The target was a Paenibacillus phosphocarrier of the HPr family, whose members relay phosphoryl groups during bacterial sugar uptake. Its site was a largely nonpolar helical surface bordered by loops and charged side chains.

Target sequence: MFAQTVTIQNAQGFHVRPAQLFAETAGQFGAEVHLKTGDGRTADCKSMLELMTLGIEKGAVVTIEASGDGEKEAVEALTQLVESKFGEA

Starting minibinder, 66 residues: GDEEVIRRAEELIREFSAEDRDVRLLKKHLRDFKEARAEGLEFERMMYRAAVEHFIRRLEAARAAR

Structure prediction before any mutation:
Amino acid sequence: MFAQTVTIQNAQGFHVRPAQLFAETAGQFGAEVHLKTGDGRTADCKSMLELMTLGIEKGAVVTIEASGDGEKEAVEALTQLVESKFGEA
Amino acid sequence: GDEEVIRRAEELIREFSAEDRDVRLLKKHLRDFKEARAEGLEFERMMYRAAVEHFIRRLEAARAAR
């Protein structure tokens, strides 16, 4: 298992385009990948709907956690997406 | 269809506290759903409708439980 904590910085959180990019990126890896909020809610990062309904807003601190094939690479790739604001402002 | 989803969502928004987390998220996704419909963005419309329906089901279950 590998995990990193990140802060969501894009203004609209996981609206359709960030959710799509996140899910597509996570899907490149065999590992199970979950996004966890500080209040204990979780989403499968390979599911756009779960990401969109998690209710994450700008400034939220979340944990990306992966277990299995490519777990470290998956967490690092997704962390980089968050830090780049999904290519948005 | 879309019109029924909007009507159900708006009814639930009136029935629960505006501070309820699910109500806030329902309102957010409903706004995005309406915008995607108006702009003709079919994929976005479908995804936002799914999110709205998710929160409708949650709130309907909460209503039934009280």
């Amino acid at each position: 298992m590998f995990a990193q904590t990140v802060t969501i910085q894009n203004a609209q959180g996981f609206h359709v385009r960030p959710a799509q990019l996140f899910a597509e990126t996570a899907g490149q890896f065999g590992a199970e990948v979950h996004l966890k909020t500080g209040d204990g809610r979780t989403a499968d990062c390979k599911s756009m709907l779960e990401l969109m309904t998690l209710g994450i807003e700008k400034g939220a601190v979340v944990t990306i956690e992966a277990s299995g094939d490519g777990e470290k690479e998956a967490v690092e790739a997704l962390t980089q997406l968050v830090e780049s604001k999904f290519g948005e402002a | 269809g879309d019109e029924e989803v909007i009507r159900r969502a708006e009814e639930l928004i009136r029935e629960f506290s505006a501070e309820d987390r699910d109500v806030r998220l329902l309102k957010k996704h409903l706004r995005d759903f309406k915008e995607a419909r108006a702009e003709g963005l079919e994929f976005e419309r479908m995804m936002y409708r799914a999110a709205v329906e998710h929160f409708i089901r949650r709130l309907e279950a909460a209503r039934a439980a009280r």

At the start, the binder's third helix lay across target V16, M48, L49, M52 and T53, while its second helix reached target R41, M52, L54, G55 and E57. All structures and outcomes here were computed predictions, untested by experiment. Each design made swaps in the incumbent, the best binder up to that point.

## Design 1

R21E+R24E+F43D was predicted to destabilize the complex severely. Binder R24 had formed a salt bridge with target E57, binder R21 had hydrogen-bonded to the backbone of target L54, and binder F43 had covered target V16 and M48. The variant could not be placed reliably. Repulsion from E57 and a carboxylate on a nonpolar patch were both plausible causes.

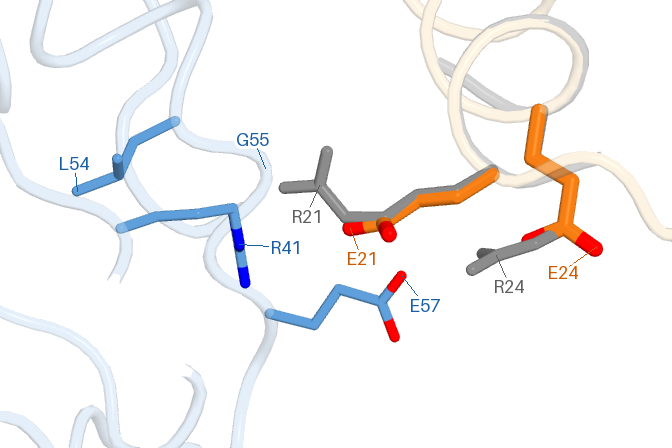
R21E+R24E is laid onto the earlier pose, with old side chains gray, new ones orange, and target R41, L54, G55 and E57 blue. Dashes in these pictures mark polar contacts in a single prediction; the text counts only contacts that most of the models share.

## Design 2

A50M+A51V+F55Q, all in helix 3, gave a poorer predicted binder. The valine met target L49 and M52 more fully than alanine had, but the methionine only grazed target L49, and the glutamine largely gave up target T53. Binder R24 also lost its salt bridge. These losses may have outweighed the added packing.

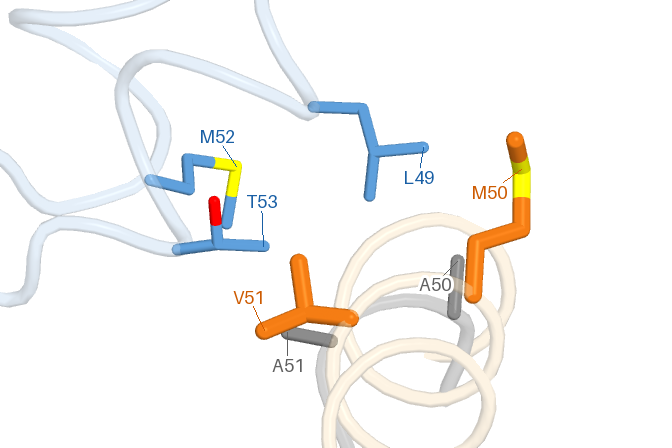
A50M+A51V is shown beside target L49, M52 and T53.

## Design 3

F43W was predicted to destabilize the complex. Tryptophan kept phenylalanine's contacts with target V16 and M48 and also reached target Q20. The contacts did not explain the decline, but touching more of the target was evidently no guarantee of improvement.

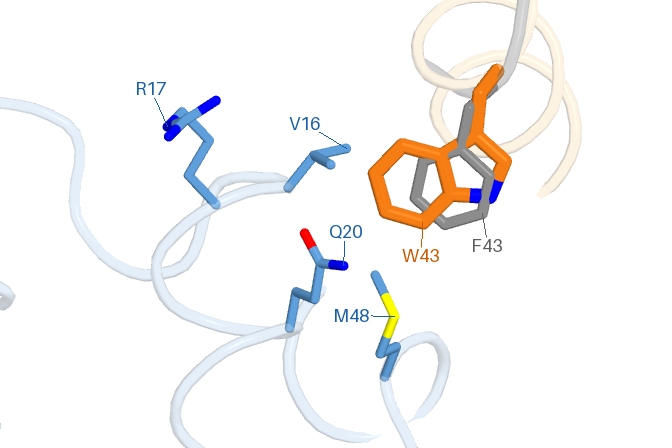
F43W appears with target V16, R17, Q20 and M48.

## Design 4

L25Y+E44D+A51Q made a far poorer predicted binder, with no dependable binding geometry. Binder L25 had rested on target G55 and binder E44 on target V16, while binder A51 had just brushed target L49, M52 and T53. The bulkier tyrosine and glutamine may have crowded places where the chains approached closely.

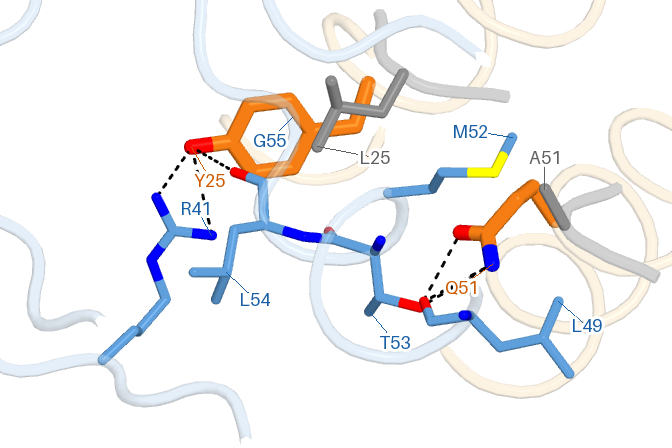
L25Y+A51Q is drawn with target L49, M52, T53 and G55.

## Design 5

With R21H+E44G+F55Y, the complex was predicted to be much less stable. The original residues had lain against target R41, V16 and T53, respectively, and no trustworthy arrangement emerged for their replacements. Glycine may have weakened helix 3, although its effect could not be separated from the others.

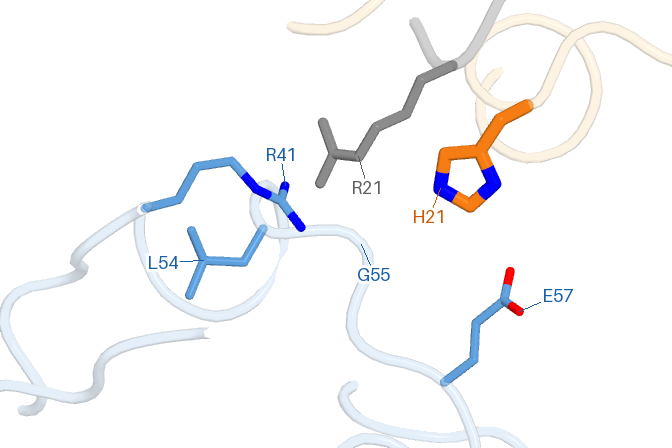
R21H is shown near target R41, L54, G55 and E57.

## Design 6

M47F+H54Y yielded a poorer predicted binder. Tyrosine preserved histidine's contact with target T53, whereas phenylalanine kept target M48 and M52 but lost V16. A rigid ring may have fitted this patch less well than flexible methionine, though the tyrosine could also have been responsible.

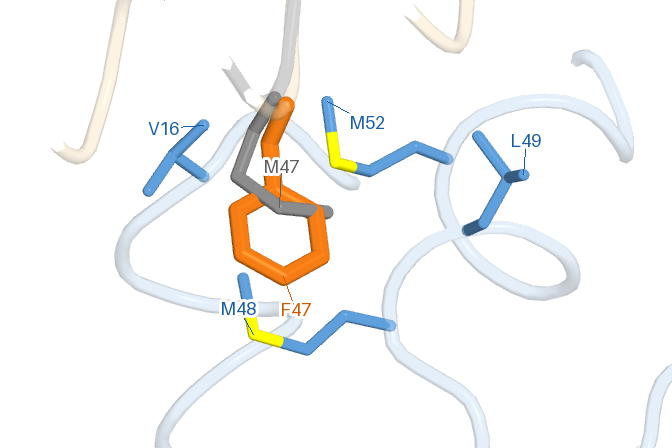
M47F appears among target V16, M48, L49 and M52.

## Design 7

K28M+H29F, in helix 2, left predicted stability essentially unchanged, and the incumbent stayed. The methionine lost lysine's marginal contact with target Q12. Phenylalanine still lay against target M52 but could not reproduce histidine's hydrogen bond to its backbone, suggesting that this bond was dispensable or its loss offset.

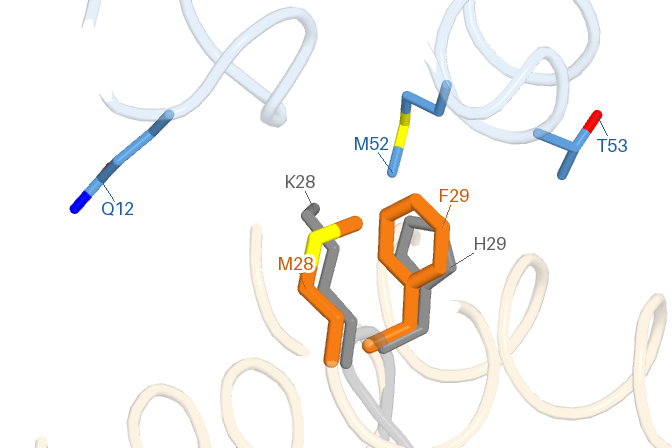
K28M+H29F is drawn with target Q12, M52 and T53.

## Design 8

R21V+F55E was predicted to destabilize the complex greatly, leaving the binder's placement uncertain. Valine could not supply arginine's side-chain hydrogen bond to the backbone of target L54, and glutamate put a charge where a ring had covered target T53. Either change could have been costly.

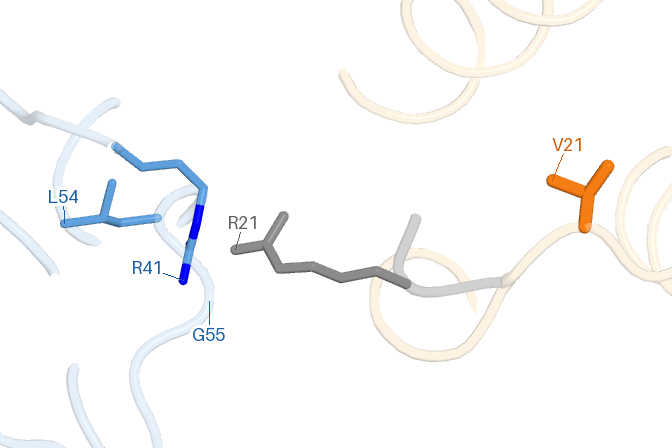
R21V is laid onto the earlier pose beside target R41, L54 and G55.

## Design 9

E44D alone was predicted to stabilize the complex, and this design became the incumbent. The aspartate, in helix 3, retained contact with target V16 and gained a salt bridge with target R17. Since the charge was unchanged, the shorter side chain probably positioned its carboxylate better. The swap's success here also pointed to L25Y or A51Q as the difficulty in design 4.

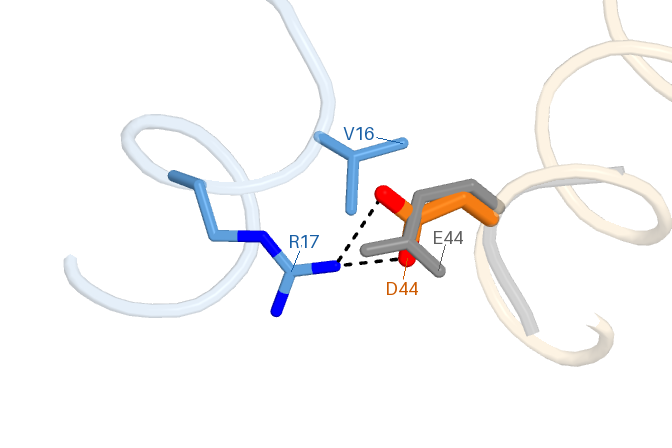
E44D is shown with target V16 and R17.

## Design 10

Adding L25V+Y48L produced a better predicted binder, and both swaps were carried forward. Valine touched target E57 as well as G55. Leucine surrendered tyrosine's hydrogen bond to the backbone of target V16 but kept the packing against V16 and M52.

Elsewhere, binder K28 gained a salt bridge with target E57, binder R31 hydrogen-bonded to target Q12, and binder A51 settled against target M52, although binder F43 left target V16. The smaller side chains may have let the helices seat more closely.

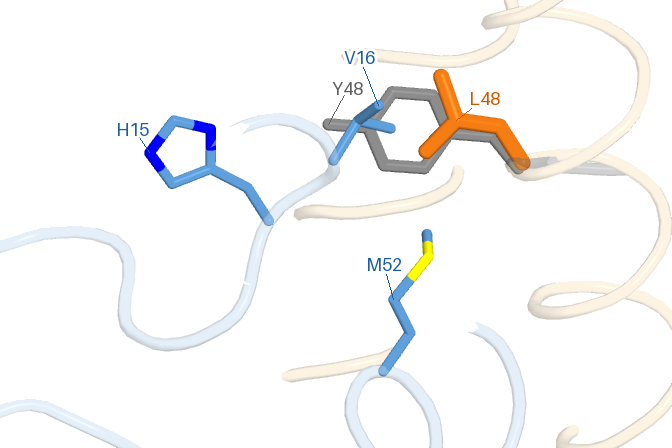
Y48L appears beside target H15, V16 and M52.

## Design 11

E19R made no appreciable difference to predicted binding and was not retained. Neither side chain at this binder loop position made a lasting contact with the target, which probably explained why a charge reversal was tolerated.

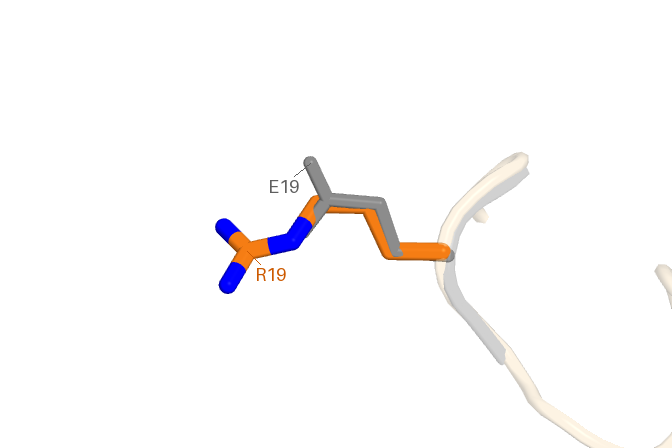
E19R is shown with no target residue near enough to draw.

## Design 12

K28R+M46R+A51V was predicted to stabilize the complex and supplied the next incumbent. Binder R28 maintained the salt bridge with target E57, binder V51 stayed against target M52, and position 46 still had no steady partner. Binder M47 and L48 lost contact with target L49 and M52, respectively, so the contacts gave no clear explanation. Valine may have filled space better, but it had also appeared in the poorer design 2 and was never tested alone.

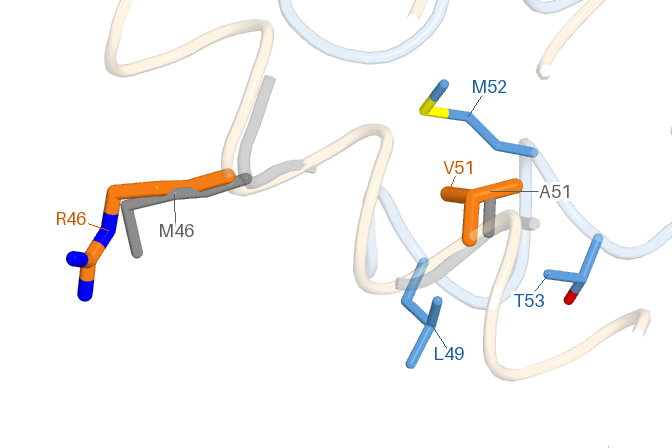
M46R+A51V is drawn with target L49, M52 and T53.

## Design 13

D44I+L48K resulted in a far poorer predicted binder that lacked a reliable pose. Isoleucine removed the carboxylate paired with target R17, while lysine placed a positive charge where leucine had met target V16. Polarity was thus presumably mismatched at both positions.

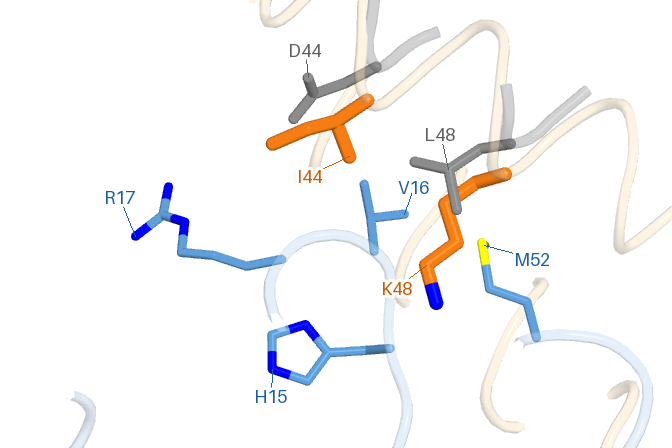
D44I+L48K appears with target H15, V16, R17 and M52.

## Design 14

R28Y+D32H+V51W was predicted to destabilize the complex sharply, and its contacts could not be assigned with confidence. Tyrosine lacked the charge to pair with target E57, and tryptophan was perhaps too large for valine's place against target M52. Binder D32 had only skimmed target Q12 and H15, leaving the histidine's role unclear.

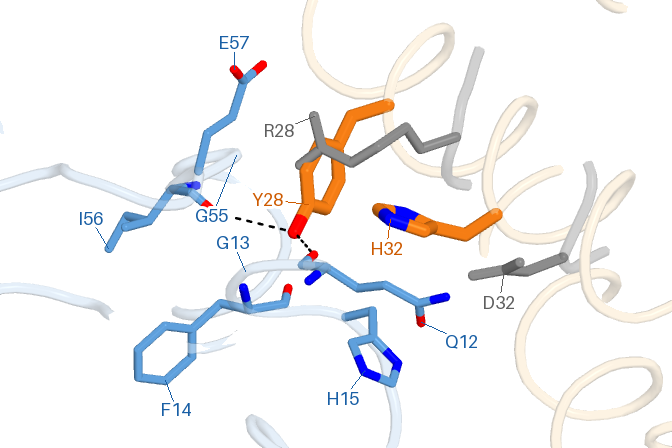
R28Y+D32H is shown near target Q12, H15, G55 and E57.

## Design 15

F55L was about level with the incumbent as a predicted binder and was not adopted. Leucine still covered target T53, suggesting that an aromatic ring was unnecessary there. Binder R21 and M47 gained packing against target G55 and L49, respectively, perhaps balancing the loss of polar links from binder R28 and R31.

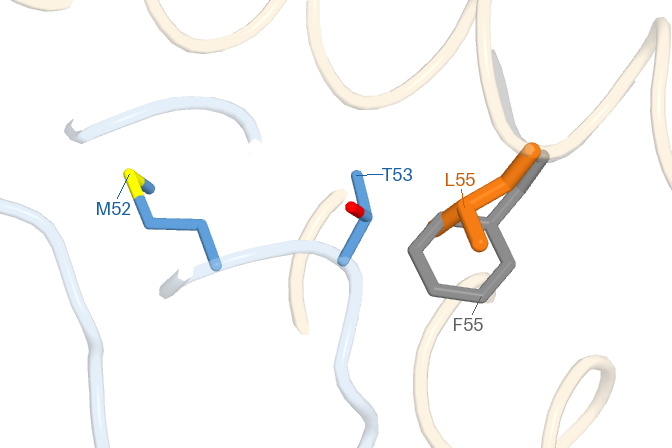
F55L is drawn beside target M52 and T53.

## Design 16

V25L+L48N gave a poorer predicted binder. The restored leucine still met target G55, but asparagine scarcely reached target V16 and M52. Binder R21 and R28 lost their salt bridges to target D39 and E57, and binder H29 its backbone hydrogen bond, although R28 found the backbone of target Q12. Weaker nonpolar packing at 48 or extra bulk at 25 may have shifted helix 2.

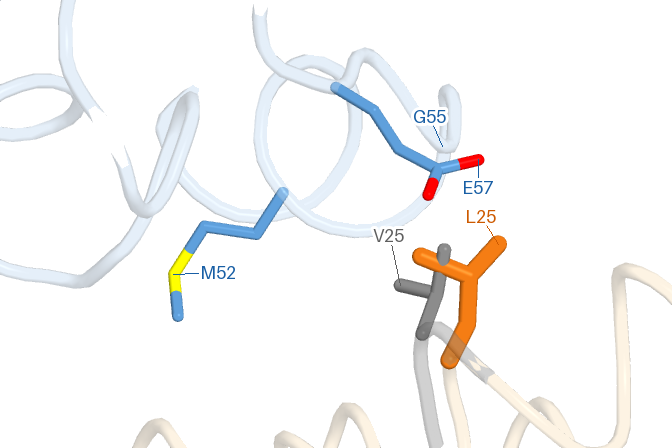
V25L appears with target M52, G55 and E57.

## Design 17

R21E+M47L was predicted to destabilize the complex. Leucine broadened the packing from target M48 and M52 to include V16 and L49. Glutamate, however, forfeited arginine's salt bridge with target D39 and lay near the like charge of target E57. Electrostatics seemed the likelier cause, even though the arginine had itself sat close to the positive target R41.

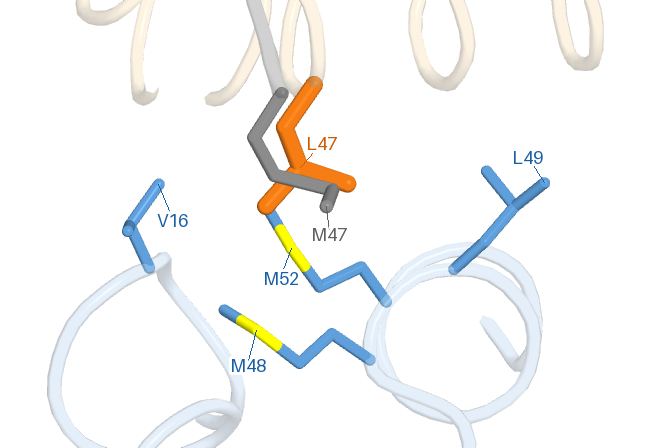
M47L is shown among target V16, M48, L49 and M52.

## The resulting binder

Design 12 was the best overall, a far better predicted binder than the start, with a confidently modelled interface. It carried L25V+K28R+E44D+M46R+Y48L+A51V.

Final sequence: GDEEVIRRAEELIREFSAEDRDVRVLKRHLRDFKEARAEGLEFDRRMLRAVVEHFIRRLEAARAAR

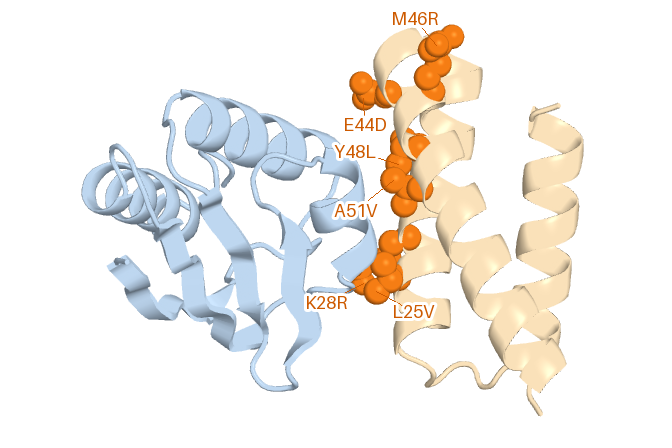
The whole final complex shows the target in pale blue, the binder in pale orange, and side chains that differ from the start as orange spheres.

## What the target favored

The predictions favored moderately sized nonpolar side chains along binder helix 3: F43 and M47 against target M48, M47 and V51 against target M52, and L48 against target V16. Target T53 was covered by binder H54 and by phenylalanine or leucine at 55, with binder R58 bonding to its backbone. On helix 2, the compact V25 sat against target G55, and H29 against target M52.

Around this core, they favored complementary polar partners. The clearest was binder D44 for target R17, the only gain traced to a single swap. Binder R21 paired with target D39, binder R24 and R28 with target E57, and binder R31 with target Q12.

The predictions disfavored tryptophan at binder position 43. On the less direct evidence of combined swaps, they also argued against acids at 21 and 24, charged or polar replacements at 43, 48 and 55, and bulky rings at 25, 47 and 51.